Researcher: What surface does this minibinder cover on the UspA domain-containing protein from Candidatus Coatesbacteria?

The target sequence is: MFKKILIATDGSEYAVRAAEVALDLAHKTGARVLVLSVIDAGVLGDFHGESEKERARVERDMRLAAEGNVEYVLRLAADVGVEATGHVLTGRPNIEMVNLTNSEAADLIVLGRHRRRSIGRIMRSDLAVRLMEDLDCSILVVV

The starting binder is: MKLLEKIAKELLEYFKDKGKLKIKIAVRSDIYRFLVLFKNKKGNPKYFSLEIDKEEDEDDEDVKEEYLEVIKDHIDFALNR

A model of the two together, with the target as the first chain:
């Protein structure tokens, strides 16, 4: 029986749908939830902007967006009576998820995923595949 | 790079009356990185980013439409939250 579930969210509809599935499971089992959003350090590095002022603005906006994504899921958790904590981290998404999973002893990770449509789809950001190489806990991918 | 330029043009047209998008593209040795910055209807910042492997980048109408579907869905959803 899962006791601590990590929900990853980027604010997408697929992430929100995955969070709803995870919260329903947590509610029915009495599990606690960790809500995580990772600000990709590579994206920050690529889009620093040409001035210190613009760099600071982009970084602030990305942090505010990530905080809002976490807050939204925390509100969903509260609505169904599930105990949840929020986390915003900066780094490589797969590494930060592994670190938080290990430090918090999460036993399930729940991810949302886009449905595949064609061969032209880029699979580089398939976080579930990357995580399976580095984690011992269960991973649930909601499509 | 032509694929990403087409995507950016179509996104700006599709969202011209829904909000202001800022679109940024970065070129790295093995990837293109695509970033869209915007605000939801409450004025809160939101963003979307995507990586494209240069070796798998194709100027193909079906590929373009698949990316547009994913990006439009994300932004439309985020605008109302």
């Amino acid at each position: 029986m899962f006791k601590k579930i990590l929900i990853a969210t980027d604010g997408s509809e697929y992430a929100v749908r995955a969070a709803e599935v995870a919260l329903d499971l947590a509610h029915k089992t009495g599990a606690r939830v960790l809500v995580l959003s990772v600000i990709d350090a590579g994206v920050l590095g690529d889009f620093h902007g040409e001035s210190e002022k613009e760099r600071a603005r982009v970084e602030r906006d990305m942090r505010l967006a990530a905080e809002g994504n976490v807050e939204y899921v925390l509100r969903l958790a509260a609505d169904v009576g599930v105990e949840a904590t929020g986390h915003v981290l900066t780094g490589r998404p797969n590494i930060e998820m592994v670190n938080l999973t290990n430090s918090e002893a999460a036993d399930l990770i729940v991810l949302g995923r886009h449905r595949r449509r064609s061969i032209g789809r880029i699979m580089r950001s398939d976080l579930a595949v990357r995580l399976m190489e580095d984690l011992d806990c269960s991973i649930l991918v909601v499509v | 790079m032509k694929l990403l330029e087409k995507i950016a043009k179509e996104l700006l047209e599709y969202f011209k009356d829904k909000g202001k998008l800022k679109i940024k593209i970065a070129v790295r040795s093995d990837i293109y990185r695509f970033l869209v910055l915007f605000k939801n209807k409450k004025g809160n910042p939101k963003y979307f980013s995507l990586e494209i492997d240069k070796e798998e980048d194709e100027d193909d109408e079906d590929v373009k439409e698949e990316y547009l579907e994913v990006i439009k869905d994300h932004i439309d959803f985020a605008l109302n939250r």

Modeller: Mostly helices and the loops beside them. The binder's three strands lie over the target's Val43, Asp46 and Phe47 and reach the helix running from Glu54 to Ala65. The binder's second helix meets the target around Ser12 and along the loop containing His114. Nothing here is measured: both the structures and the effects on binding are computed.

Researcher: What does Lys22Glu do, in the binder's first strand?

Modeller: Predicted binding is stronger, and this variant becomes the parent, the design to build on and compare against. Lys22 puts a positive charge near the target's Arg57, whereas glutamate forms a salt bridge with it. Turning repulsion into attraction probably outweighs the new proximity to the target's negative Glu54.

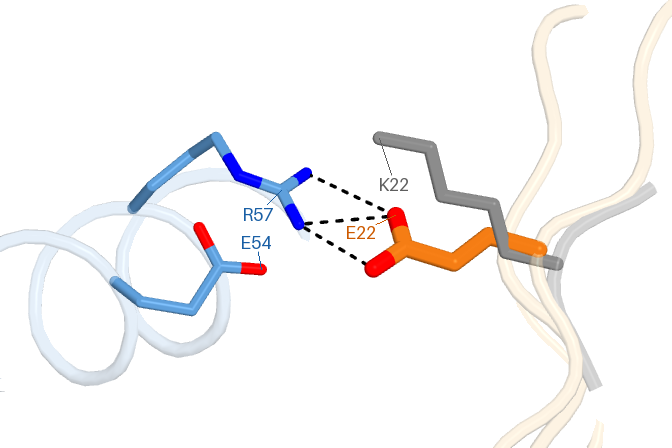
Lys22Glu beside the target's Glu54 and Arg57, with the old side chain gray, the new one orange and target residues blue. In every panel, a dashed line is a polar contact in that particular model; only those that persist from model to model count as bonds in the text.

Researcher: And Leu37Met in the second strand, with Asp73Asn in the second helix?

Modeller: Predicted binding is about the same, so the parent stays. Methionine rests against the target's Val58 as leucine does, one hydrophobic side chain standing in for another. Neither residue at binder position 73 keeps a lasting contact.

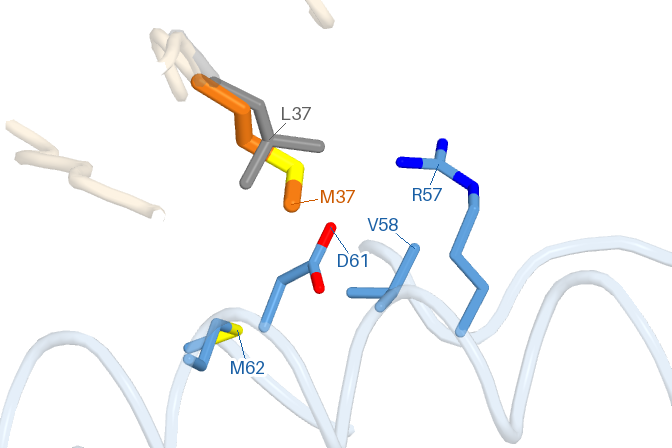
Leu37Met with the target's Arg57, Val58, Asp61 and Met62.

Researcher: What about Glu51Gln, in the third strand?

Modeller: It makes no real difference to predicted binding and is not kept. Glu51 forms a salt bridge with the target's Arg124 but also sits near the target's Asp40. Neutral glutamine gives up both the attraction and the repulsion, which may cancel, and only grazes the target's Arg121 and Ile122.

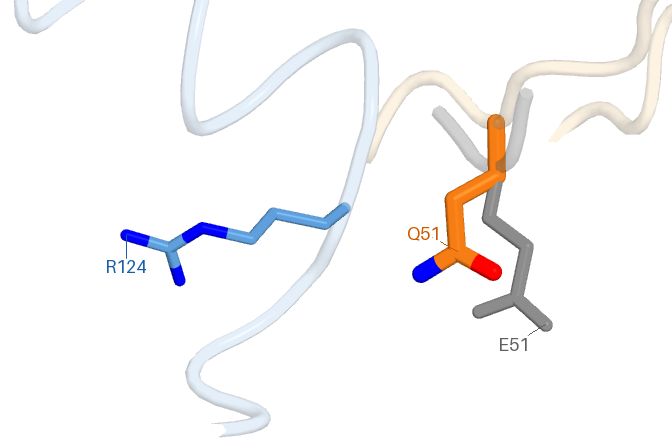
Glu51Gln with the target's Arg124.

Researcher: How does Ile31Tyr in the second strand fare together with His74Tyr in the second helix?

Modeller: The pair gives stronger predicted binding and makes the new parent. Ile31 has no persistent contact in the previous parent, while Tyr31 lies against the target's Asp46 and hydrogen bonds to it. His74 rests on the target's Ser12; Tyr74 also covers Gly11 and hydrogen bonds to the backbone of Asp10. Tyrosine offers a broad ring tipped with a hydroxyl, which plausibly suits both polar patches, but the credit cannot be divided between the mutations.

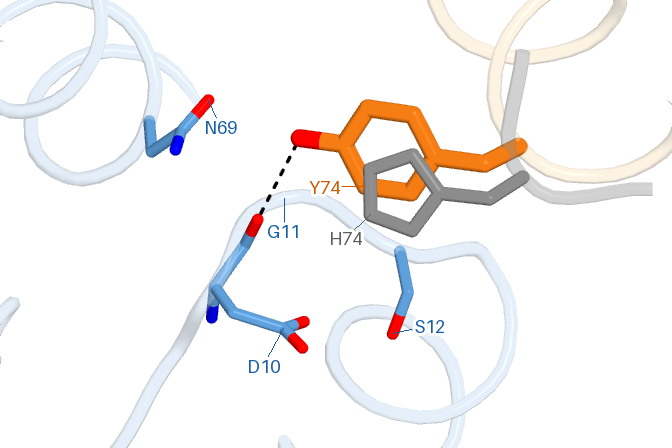
His74Tyr with the target's Asp10, Gly11, Ser12 and Asn69.

Researcher: What happens with Pro45Ala, in the third strand?

Modeller: Predicted binding is much weaker, and the parent stands. Pro45 nestles against the target's Asp61 and Leu64, and alanine retains only Leu64. The binder's Lys39 gains a salt bridge to that Asp61, but its Tyr31 and Arg81 lose contacts. I infer that the proline ring both fills this spot and holds the local backbone in a useful shape.

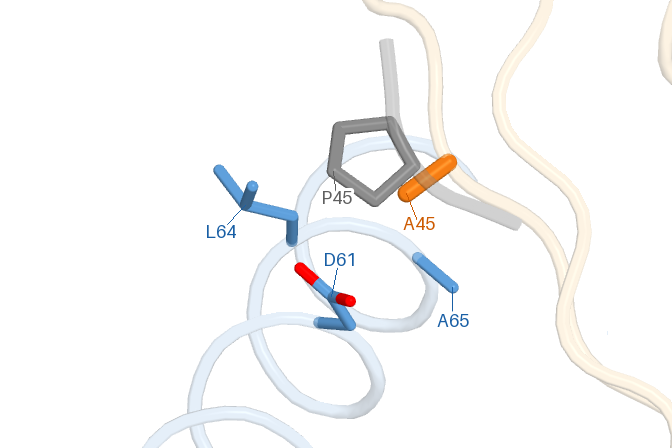
Pro45Ala with the target's Asp61, Leu64 and Ala65.

Researcher: And Arg33Thr in the second strand, with Arg81Gln at the binder's C-terminus?

Modeller: Predicted binding hardly moves, so neither is adopted. Threonine still touches the target's Val43, Asp46 and Phe47, with a hydrogen bond to Asp46 replacing arginine's salt bridge. Gln81 only brushes the target's Gly11 and Tyr72, where Arg81 has firmer contact, and the binder's Tyr31 lets go of Asp46. The contacts don't explain why these losses cost so little.

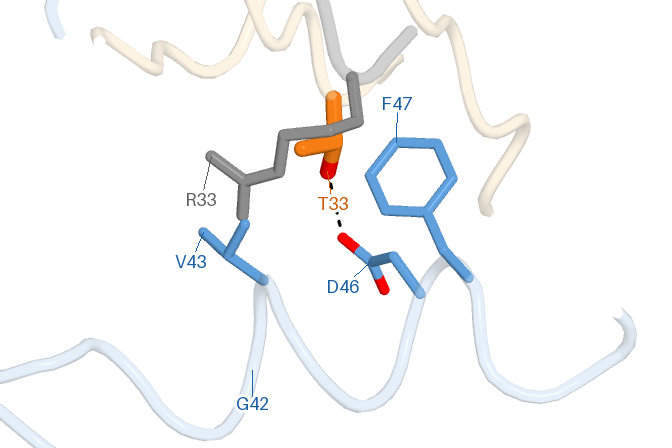
Arg33Thr with the target's Gly42, Val43, Asp46 and Phe47.

Researcher: What does Glu22Pro do?

Modeller: It leaves predicted binding far weaker, so Glu22 stays. The salt bridge to the target's Arg57 disappears, and proline makes no lasting contact in its place. Proline also lacks the backbone NH that strands use to pair, so it may disturb the binder's sheet as well.

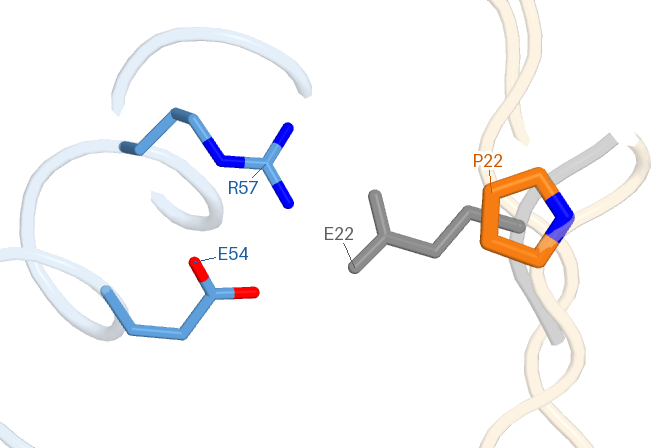
Glu22Pro with the target's Glu54 and Arg57.

Researcher: How about Ser49Met in the third strand, with Tyr67Trp in the second helix?

Modeller: Predicted binding is much weaker, and both are dropped. Met49 touches the target's Val43 as serine does, and position 67 trades a glancing contact with the target's Arg116 for one with Arg121. However, the whole binder shifts, and its Ala26, Arg28 and Tyr31 lose contacts with the target's Asp46 and Phe47. The added bulk may prevent the original seating, though either mutation could be responsible.

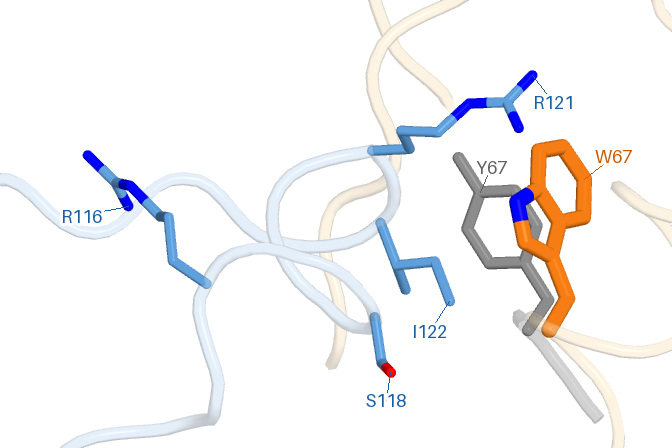
Tyr67Trp with the target's Arg116, Ser118, Arg121 and Ile122.

Researcher: What comes of Glu51Ile with Glu56Asp, in the loop after the third strand?

Modeller: Here predicted binding is stronger, and the variant takes over as parent. In the previous parent, these glutamates only skim the target's Ile122 and Ser118 respectively, and neither replacement holds a contact. Elsewhere, the binder's Glu69 gains a salt bridge with the target's Arg116. Isoleucine favors strands and might steady the sheet, but the mutated residues' own contacts don't explain the gain, and neither can be credited alone.

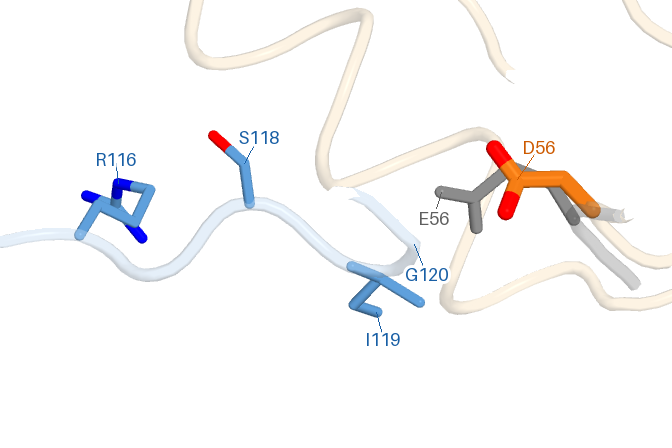
Glu56Asp with the target's Arg116, Ser118, Ile119 and Gly120.

Researcher: And Lys46Thr in the third strand, with Phe77Lys in the second helix?

Modeller: Much weaker binding is predicted, so the parent is unchanged. Phe77 spreads across the target's Ser12, Glu13 and Val16, while lysine keeps only Glu13, albeit with a salt bridge. Position 46 touches the target's Ala65 lightly either way, and the binder's Ser49 comes off the target's Val43. A charge pair is probably a poor exchange for the aromatic ring's coverage, though Lys46Thr may contribute.

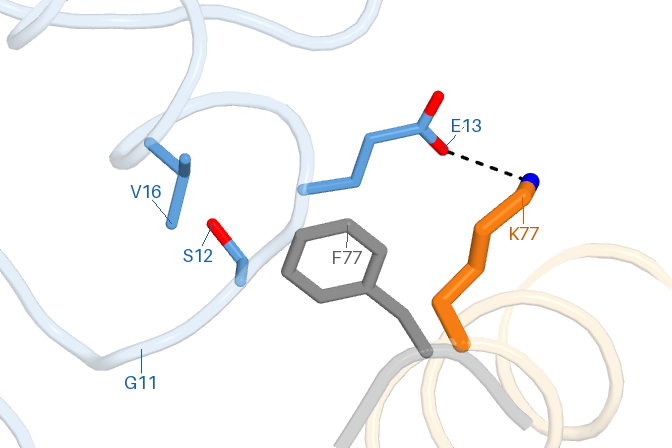
Phe77Lys with the target's Gly11, Ser12, Glu13 and Val16.

Researcher: What about Asp57Glu and Asp60Ser, in the binder's acidic loop?

Modeller: Predicted binding is essentially level, and neither is carried forward. These positions make no sustained contact before or after, so their length and charge seem to matter little to the interface.

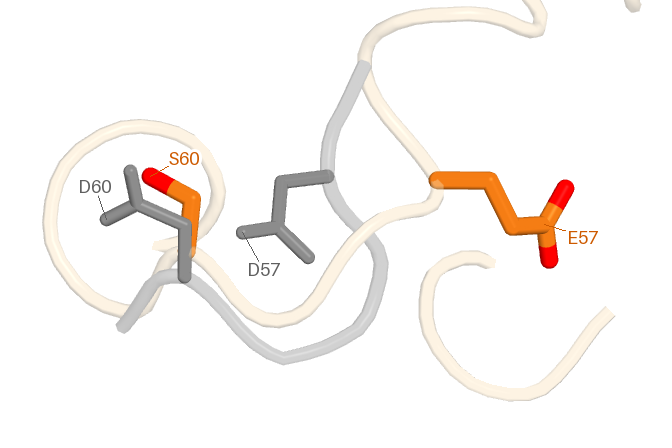
Asp57Glu and Asp60Ser, with the old binder laid onto the new pose and no target residue near enough to draw.

Researcher: Does Phe34Ile, in the second strand, change anything?

Modeller: Predicted binding stays much as it is, and so does the parent. Neither side chain engages the target. Neighboring side chains in a strand point opposite ways, so with the binder's Arg33 and Leu35 facing the target, this one presumably faces away.

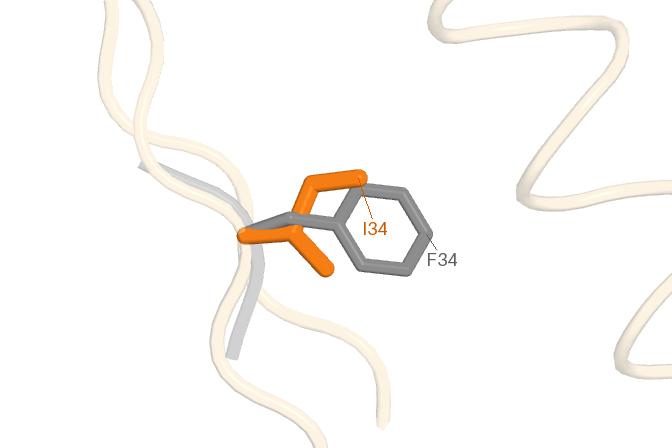
Phe34Ile, with no target residue near enough to draw.

Researcher: And Asp62Glu with Asn80Asp, both in the binder's second helix?

Modeller: There is no appreciable change in predicted binding, and they are set aside. Old and new residues alike make no firm contact. The binder's Arg28 loses a hydrogen bond to the backbone of the target's Asp46, apparently at little cost.

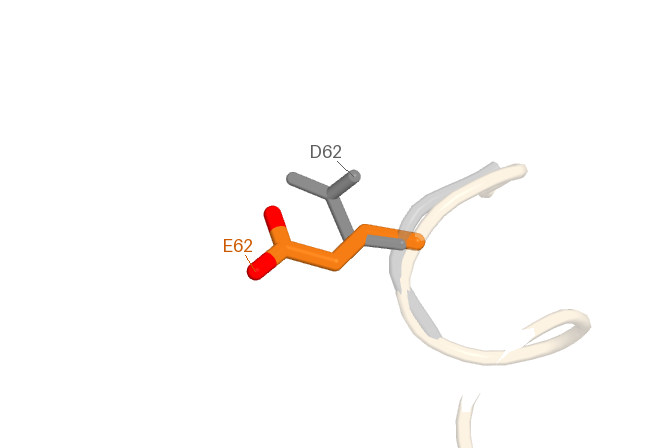
Asp62Glu, with no target residue within drawing range.

Researcher: How does Pro45Leu fare?

Modeller: Predicted binding is weaker, and proline stays. Leucine touches the target's Asp61 and Leu64 just as proline does, which may be why it suffers less than alanine. That it still falls short suggests that proline's shape or backbone constraint matters beyond simply reaching those residues.

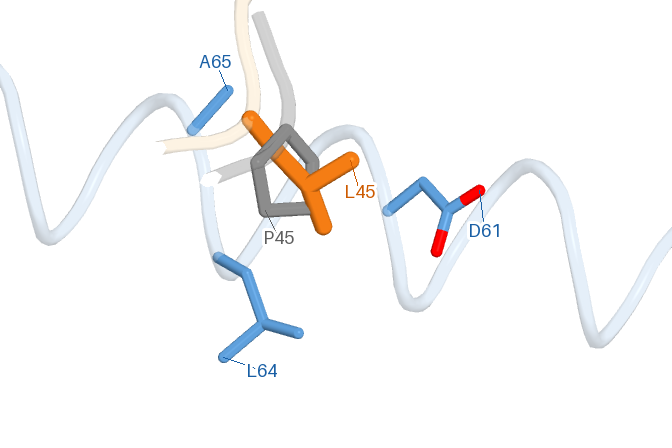
Pro45Leu with the target's Asp61, Leu64 and Ala65.

Researcher: What does Asp62Glu do by itself?

Modeller: Predicted binding is comparable to the parent's, which is retained. The longer side chain has the same charge and still finds no partner on the target.

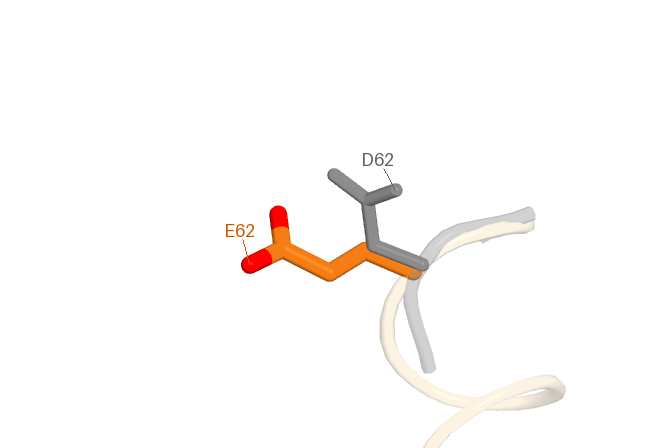
Asp62Glu alone, with no target residue near enough to draw.

Researcher: What about Pro45Asn together with Tyr74Phe?

Modeller: The combination makes predicted binding far weaker and is not kept. Asparagine touches the target's Leu64 and Ala65 but loses Asp61. Phenylalanine lacks the hydroxyl that can bond to the backbone of the target's Asp10, and its ring no longer settles on Gly11 and Ser12. That hints that the hydroxyl anchors the ring, but the other replacements of Pro45 weaken predicted binding on their own, so the cost of Tyr74Phe is uncertain.

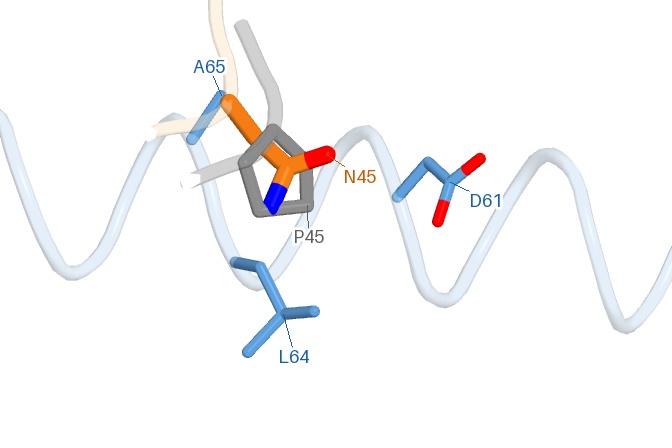
Pro45Asn with the target's Asp61, Leu64 and Ala65.

Researcher: And Leu3Val, in the binder's first helix, with Asp62Glu?

Modeller: Predicted binding is again about equal, and the parent remains. Both are conservative swaps at positions that have no regular contact with the target, before or after.

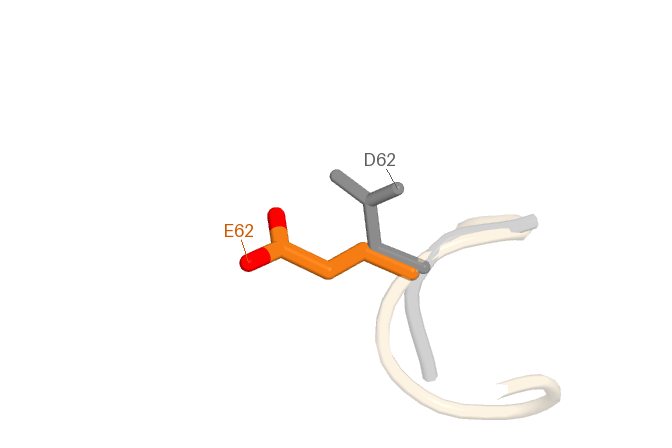
Asp62Glu in the variant with Leu3Val, with no target residue near enough to draw.

Researcher: Which design is best overall?

Modeller: The one carrying Lys22Glu, Ile31Tyr, Glu51Ile, Glu56Asp and His74Tyr. Its predicted binding is much stronger than the starting design's, and its interface is modelled with confidence.

Its sequence is: MKLLEKIAKELLEYFKDKGKLEIKIAVRSDYYRFLVLFKNKKGNPKYFSLIIDKEDDEDDEDVKEEYLEVIKDYIDFALNR

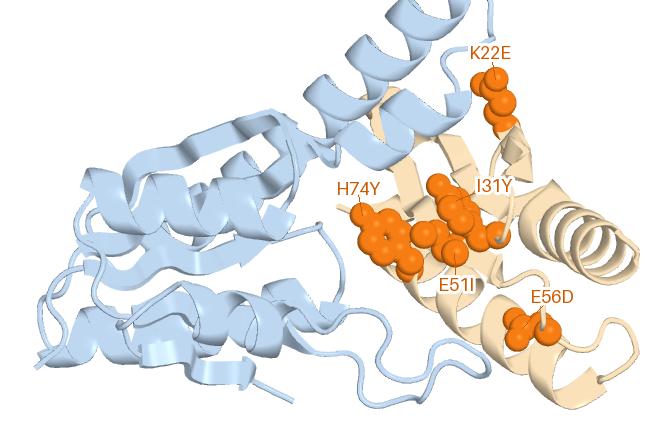
The whole final complex, with the target pale blue, the binder pale orange and side chains that differ from the start as orange spheres.

Researcher: So what does this target want from a binder?

Modeller: The predictions favor a sheet covering the target's Val43, Asp46 and Phe47, with the binder's Ala26 and Leu35 supplying nonpolar surface and its Arg28, Tyr31 and Arg33 offering polar partners to Asp46. Threonine appears tolerable at 33. The clearest preferences, each seen through single mutations, are glutamate at binder position 22, facing the target's Arg57, and proline at 45, against the target's Asp61 and Leu64.

On the binder's second helix, they favor tyrosine at 74 for the target's Asp10 to Ser12 loop and phenylalanine at 77 over its Glu13 and Val16, with the binder's Glu69 pairing with the target's Arg116. Isoleucine at 51 with aspartate at 56 is also favored. These preferences come from paired mutations, so each alone is less certain.

The predictions argue against lysine or proline at binder position 22, replacing Pro45, enlarging 49 and 67 together, and combining lysine at 77 with threonine at 46. Mild changes away from the interface, such as at 3, 34 or 62, are expected to gain little.